Interviewer: The target is a flowering-plant thioredoxin, a small redox protein. Its sequence is: MGSSLSSSSTGDSSESSRVQAIHSSGEWRNHFNSLKNSSQLIVIDFTATWCGPCKMMAPIFADLAEKFTDVVFVKIDVDELMDVSREFGVQAMPTFVLLKQGKEVDKVVGAKKDELEKKIEMHRTPGC

The starting nanobody is: EVQLLESGGGEVQPGGSLRLSCAASGFSVGTSTMSWYRQAPGKQREWVSTITKGGMLFYAESVKGRFTISRDNAKNTLYLQMSSLRAEDTAVYYCAKVVLIRKSRTGRYDPIDYWGQGTLVTVKP

Predicted complex (target, then binder):
């Protein structure tokens, strides 16, 4: 209960290669266009360095990415990609947006691990 | 010299309102990402709200819809308008200037450049 799952003060050990960090508008556009015709669920973690609950959710998001290999997991820092964050209407942090074929199919606002996992399970497409 | 001076704290009844102010000097609030944090007795400091240098507004889920962050660039002042206050909002509230430098020398990352002195908000039980 009080036990920290983090065993390291260096780097984020849950920063898995399965969570794809997007750092520019061009990178976002290319990524979004490449997945627009896919039936895969895409989950976007809108995060920020100043947001404590976002930091708590980062390892959880990485664990979900390891669990659901048929789902695309993306993170976007709202200070880096303000236009994308504004486009999705992100106002509370953290916010997780679930996309299919370029359309928002669901959203989780807040550090709600169980709700996020449940909604990912609900919307994911089997296979891939 | 950078200074952040909070004011506007005090005692308030449940459901009441307060406006906190943070007067800044030594840098421009309008070109900085600014945050409010709070710390209740015996608890860790927690994030409340942020206004980015680009003008986007963000809130912790626990305060969204009740608190409003804003700034007045002419007065170089950050504000937190608090309404529908609850006992769990009792805390010392801190104004903070965010820095986006990714790493410290020790490999740990601290996103906060400067903290204010804090202003106490007490919501009566």
């Amino acid at each position: 209960m009080g036990s920290s799952l983090s065993s390291s003060s260096t780097g984020d050990s849950s920063e898995s290669s399965r969570v794809q960090a997007i750092h520019s508008s061009g990178e976002w556009r290319n990524h979004f266009n490449s997945l627009k015709n896919s039936s895969q669920l895409i989950v976007i973690d809108f995060t920020a360095t100043w947001c404590g609950p976002c930091k708590m959710m980062a390892p959880i998001f990485a664990d979900l990415a390891e669990k659901f290999t048929d789902v695309v997991f993306v993170k976007i820092d709202v200070d880096e990609l303000m236009d994308v964050s504004r486009e999705f209407g992100v106002q509370a942090m953290p916010t997780f947006v679930l996309l299919k074929q370029g359309k928002e199919v669901d959203k989780v606002v807040g550090a709600k691990k169980d709700e996020l996992e449940k909604k990912i399970e609900m919307h994911r497409t089997p296979g891939c | 010299e950078v200074q952040l001076l909070e004011s506007g704290g005090g005692e308030v009844q449940p459901g009441g309102s307060l406006r906190l102010s943070c007067a800044a000097s030594g840098f421009s609030v309008g070109t900085s990402t600014m945050s409010w944090y709070r710390q209740a007795p015996g608890k860790q400091r927690e994030w409340v709200s942020t206004i980015t240098k680009g003008g986007m507004l963000f809130y912790a889920e626990s305060v969204k819809g009740r608190f409003t962050i804003s700034r007045d660039n002419a007065k170089n002042t950050l504000y937190l308008q608090m309404s529908s206050l609850r006992a769990e909002d009792t805390a010392v509230y801190y104004c903070a200037k965010v820095v986006l430098i990714r790493k410290s020398r020790t490999g740990r990352y601290d996103p906060i450049d400067y903290w204010g002195q804090g202003t106490l908000v007490t919501v009566k039980p």

Where does it sit?

Designer: Over the target's Trp50 loop and the neighbouring surface, including Asp79, Met82 and Met93, with each chain numbered sequentially. Every structure and every gain, loss or tie here is computed, not measured.

Interviewer: Take binder substitutions Thr50→Trp and Phe58→Tyr. Both original residues touch target Trp50, and Phe58 also meets Val78, Val90, Gln91 and Met93. True or false: binding changes very little.

Designer: False; predicted binding deteriorates sharply. No reliable pose emerges, so contacts cannot explain why.

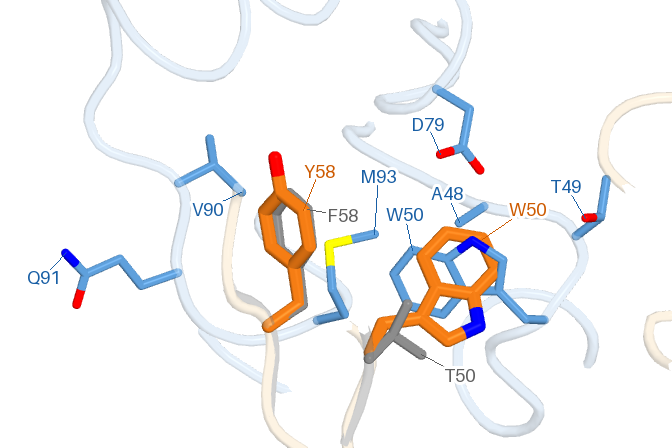
Thr50→Trp and Phe58→Tyr laid onto the earlier pose, with old side chains gray, new ones orange, and target residues including Trp50 and Met93 blue. In every panel, a dashed line is a polar contact in that particular model; the text follows the consensus of the predictions, so the two can differ.

Interviewer: Pair Thr50→Trp with Leu100→Lys, where the leucine rests against target Asp79. Is binding preserved, improved or reduced?

Designer: Greatly reduced in the prediction, with no dependable pose. The shared tryptophan may crowd the target's own.

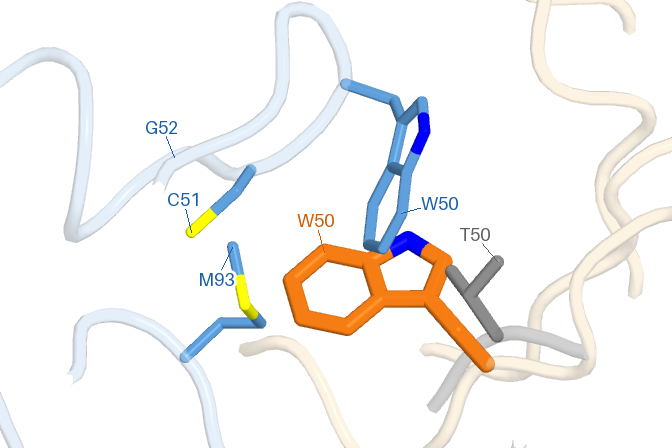
Binder Thr50→Trp beside target Trp50, Cys51 and Met93.

Interviewer: Do Thr50→Tyr and Pro111→Thr weaken the binder? Both old residues meet target Trp50, and the proline also touches Thr49.

Designer: Yes, it is predicted to be much weaker, its placement again uncertain. Binder position 50 may lack room for a ring.

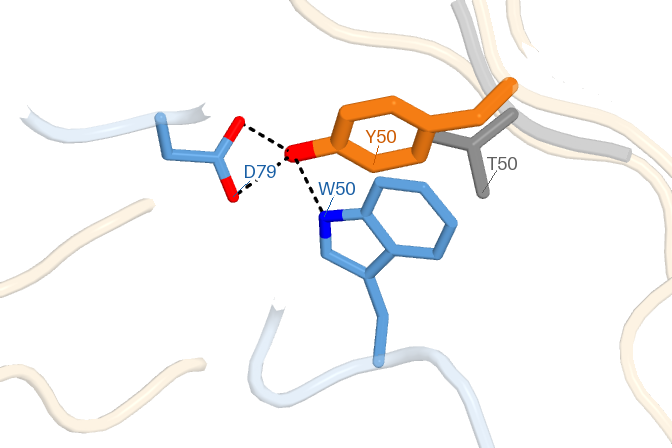
Binder Thr50→Tyr beside target Trp50 and Asp79.

Interviewer: Combine Phe58→Tyr with Thr33→Phe, where the threonine grazes target Trp50 and Asp79. True or false: little changes.

Designer: False; modelled binding falls steeply, without a trustworthy pose. Either added bulk or a buried hydroxyl could be responsible. The start remains the best design so far.

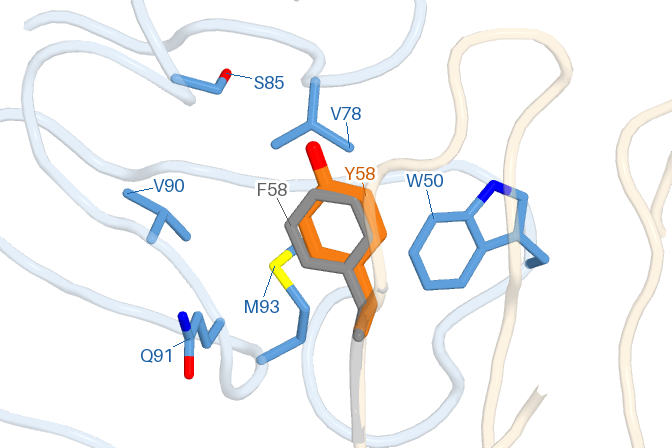
Phe58→Tyr laid onto the earlier pose, near target Trp50, Val78 and Val90.

Interviewer: Next come Met56→Tyr and Pro111→Ser. The methionine lies against target Met82, Ser85 and Arg86, the proline against Thr49 and Trp50. Does binding hold, rise or fall?

Designer: It rises greatly in the prediction, and both substitutions carry forward. Tyr56 contacts target Met82 and Arg86, while Ser111 hydrogen-bonds to Thr49 and, backbone to backbone, Ser8. Those bonds may help, though the pose also shifts.

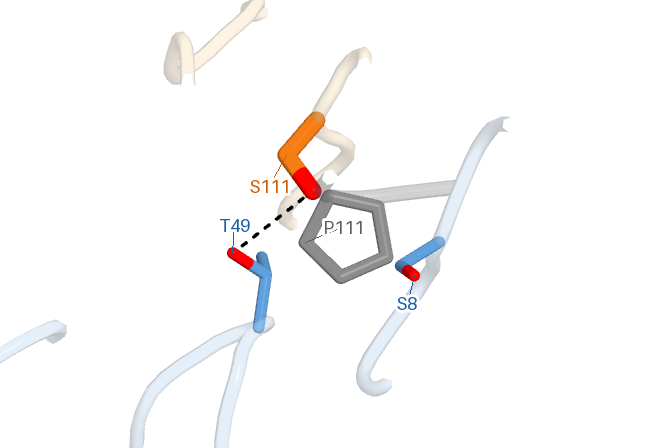
Pro111→Ser near target Ser8 and Thr49, with the old binder laid onto the new pose.

Interviewer: Is that design weakened by Thr50→Ser, against target Trp50, plus Tyr56→Phe, against Met82 and Arg86?

Designer: Yes, predicted binding is far weaker. Both residues keep those partners in a shifted pose, so the missing methyl or hydroxyl may matter.

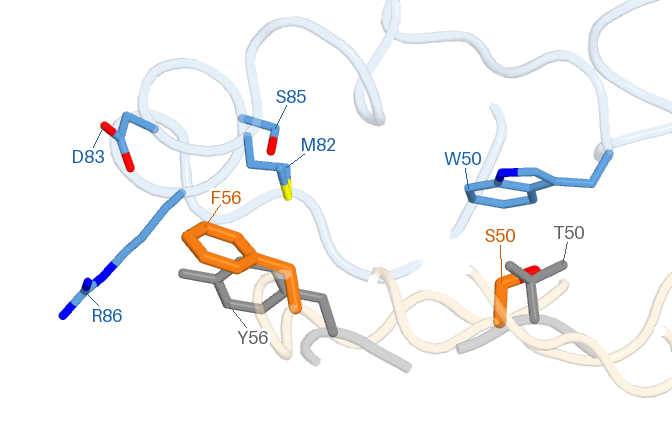
Thr50→Ser and Tyr56→Phe near target Trp50, Met82 and Arg86.

Interviewer: Consider Arg102→Met and Tyr109→Leu. The arginine forms a salt bridge with target Glu80, and the tyrosine's partners include His23, Lys75 and Asp77. True or false: binding hardly moves.

Designer: True, as modelled, so neither is kept. Met102 has no steady partner, and Leu109 meets target Thr49 and Glu80. The pose shifts, and backbone bonds from binder Tyr59 to target Gln91 and Met93 may offset the losses.

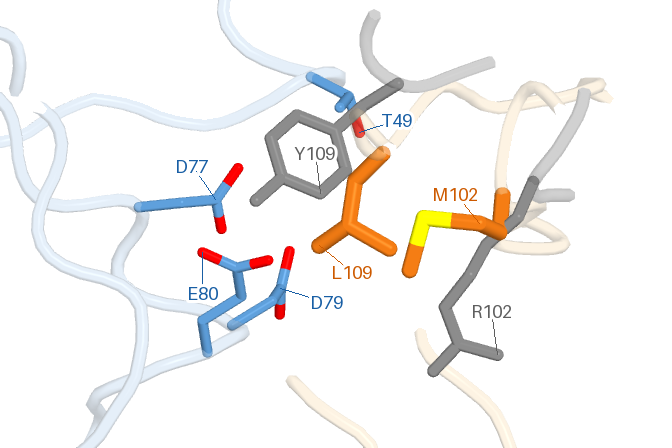
Arg102→Met and Tyr109→Leu near target Thr49 and Glu80, with the old binder laid onto the new pose.

Interviewer: What about Thr33→His and Lys103→Asn? The threonine now hydrogen-bonds to target Asp79, while the lysine has no lasting contact. Is binding preserved, improved or reduced?

Designer: Improved, by prediction, and both are kept. His33 retains the bond and leans on target Trp50 as the pose adjusts. Asn103 stays unengaged, making histidine's polar ring the likelier contributor.

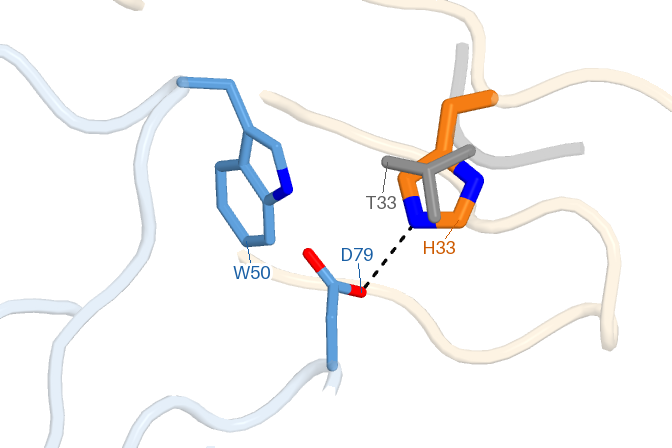
Thr33→His beside target Trp50 and Asp79.

Interviewer: Do Phe58→Val and Arg102→Ser weaken binding? The phenylalanine now touches target Met82 alongside its original partners, and the arginine only brushes Glu80.

Designer: Yes, the computed loss is large. Val58 reaches only target Trp50 and Met93, and Ser102 has no stable contact. Valine probably leaves this hydrophobic pocket underfilled.

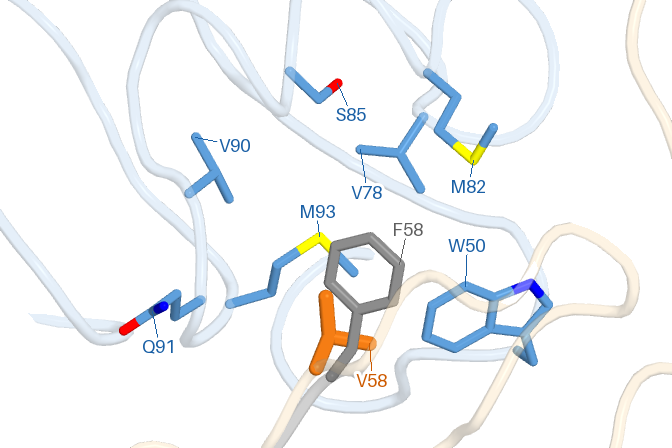
Phe58→Val among target Trp50, Val78, Met82 and Met93.

Interviewer: Try Phe58→Leu in that pocket, with Gly107→Ser, where the glycine skims target His23 and Glu80. True or false: binding stays similar.

Designer: False; predicted binding declines. Ser107 skims the same residues, but Leu58 misses target Val78 and Met82. Hydrophobicity without the ring's reach seems insufficient.

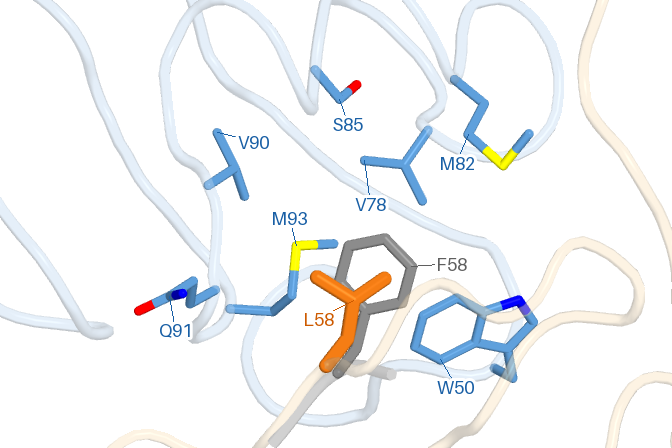
Phe58→Leu among target Trp50, Val78, Met82 and Val90.

Interviewer: Take His33→Thr, against target Trp50 and Asp79, with Arg108→Glu, where the arginine lacks a steady partner. Does binding hold, rise or fall?

Designer: It falls in the model, despite a salt bridge from Glu108 to target Lys75. Thr33 still bonds to Asp79 but loses Trp50, again suggesting that histidine's packing is useful.

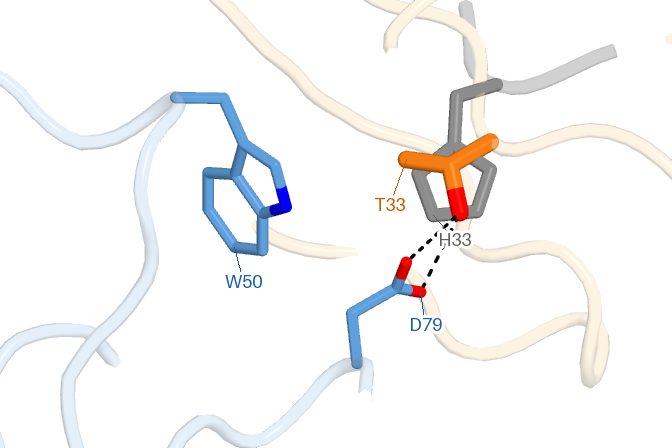
His33→Thr beside target Trp50 and Asp79.

Interviewer: Do Ser32→Thr and Tyr109→Leu make a weaker binder? The serine has no regular contact, and the tyrosine now lies against target Thr49, Asp79 and Glu80.

Designer: No, a stronger one is predicted, and it becomes the best design so far. Thr32 gains no partner and Leu109 touches only target Thr49, so the contacts leave this gain unexplained.

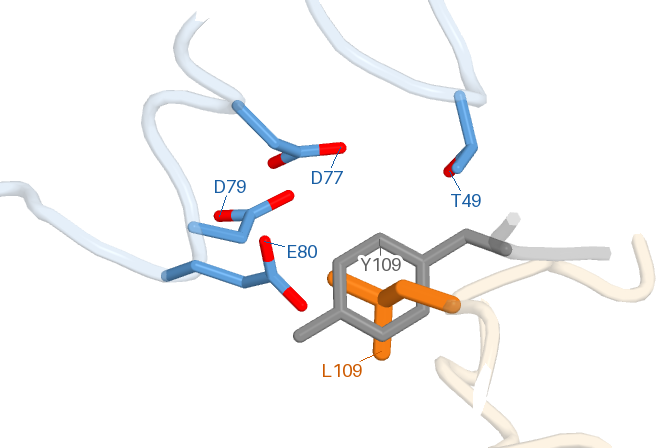
Tyr109→Leu near target Thr49, Asp79 and Glu80.

Interviewer: Now Tyr56→Met and Ser111→Leu. The tyrosine touches target Met82 and hydrogen-bonds to Arg86, and the serine bonds to Thr49. True or false: binding changes very little.

Designer: False; computed binding worsens. Met56 still meets target Met82 and Arg86, and Leu111 touches Thr49 and Trp50. Both hydrogen bonds vanish, however, which plausibly accounts for the decline.

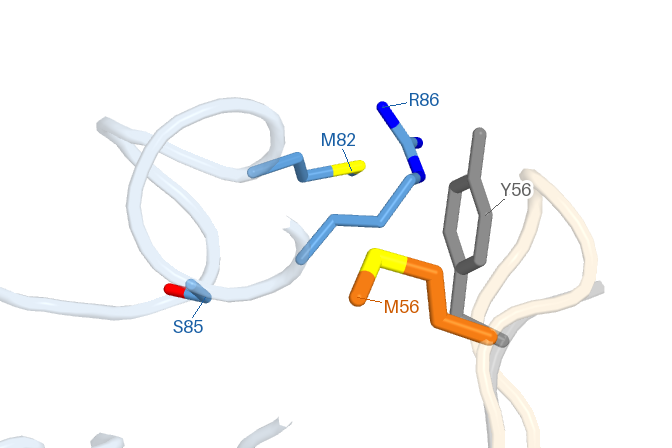
Tyr56→Met beside target Met82, Ser85 and Arg86.

Interviewer: Is binding preserved, improved or reduced by Leu109→Lys and Asp110→Asn? Both old residues touch target Thr49, the aspartate only faintly.

Designer: Preserved in the prediction, and neither is adopted. Lys109 forms salt bridges with target Asp77 and Glu80, while Asn110 grazes Thr49 and Lys55. The cost of pulling charges from water may cancel their attraction.

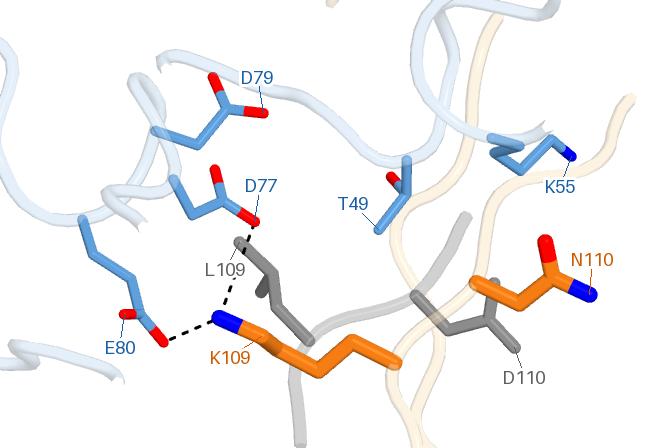
Leu109→Lys and Asp110→Asn near target Thr49, Lys55, Asp77 and Glu80.

Interviewer: Do Val98→Tyr and Ser111→His weaken binding? The valine rests on target Trp50, and the serine bonds to Thr49.

Designer: Yes, modelled binding is weaker. Yet Tyr98 hydrogen-bonds to target Trp50 and Asp79, and His111 bonds to Thr49 and touches Trp50. The larger rings may strain the fit, as binder Lys64 loses its bond to target Gln91.

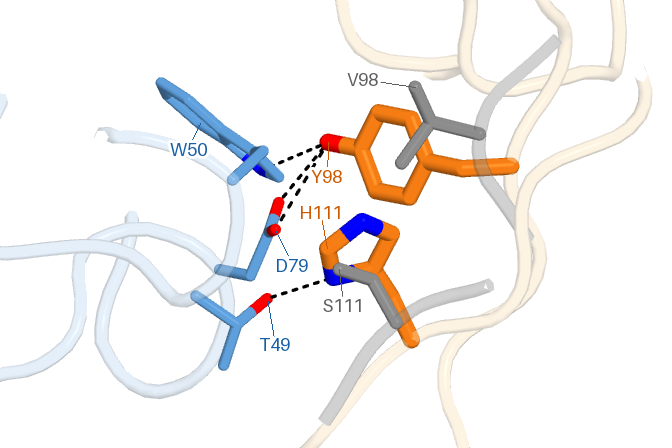
Val98→Tyr and Ser111→His near target Thr49, Trp50 and Asp79.

Interviewer: Which design is best overall?

Designer: The one carrying Ser32→Thr, Thr33→His, Met56→Tyr, Lys103→Asn, Tyr109→Leu and Pro111→Ser. It has a confidently modelled interface and far better predicted binding than the start. Its sequence is: EVQLLESGGGEVQPGGSLRLSCAASGFSVGTTHMSWYRQAPGKQREWVSTITKGGYLFYAESVKGRFTISRDNAKNTLYLQMSSLRAEDTAVYYCAKVVLIRNSRTGRLDSIDYWGQGTLVTVKP

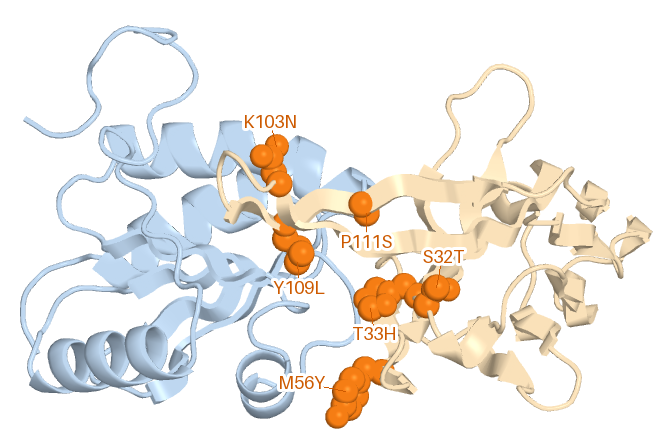
The whole final complex, with the target pale blue, the binder pale orange and side chains that differ from the start as orange spheres.

Interviewer: What does this target want from a binder?

Designer: The predictions favor surrounding target Trp50 with binder His33, Trp47, Thr50, Phe58 and Val98, while Tyr37 bonds to its backbone. Phe58 also fills the adjacent hydrophobic pocket. Binder Tyr59 pairs with the target backbone, and Glu61 and Arg102 form salt bridges with target Lys112 and Glu80.

They also favor hydrogen-bonding side chains nearby: histidine at 33 for target Asp79, tyrosine at 56 for Arg86, and a small serine at 111 for Thr49.

They disfavor designs with rings or serine at binder position 50, smaller side chains or tyrosine at 58, or extra bulk at 98 and 111. Because the substitutions come in pairs, each individual preference is an inference, and extra salt bridges or hydrogen bonds alone do not guarantee a predicted gain.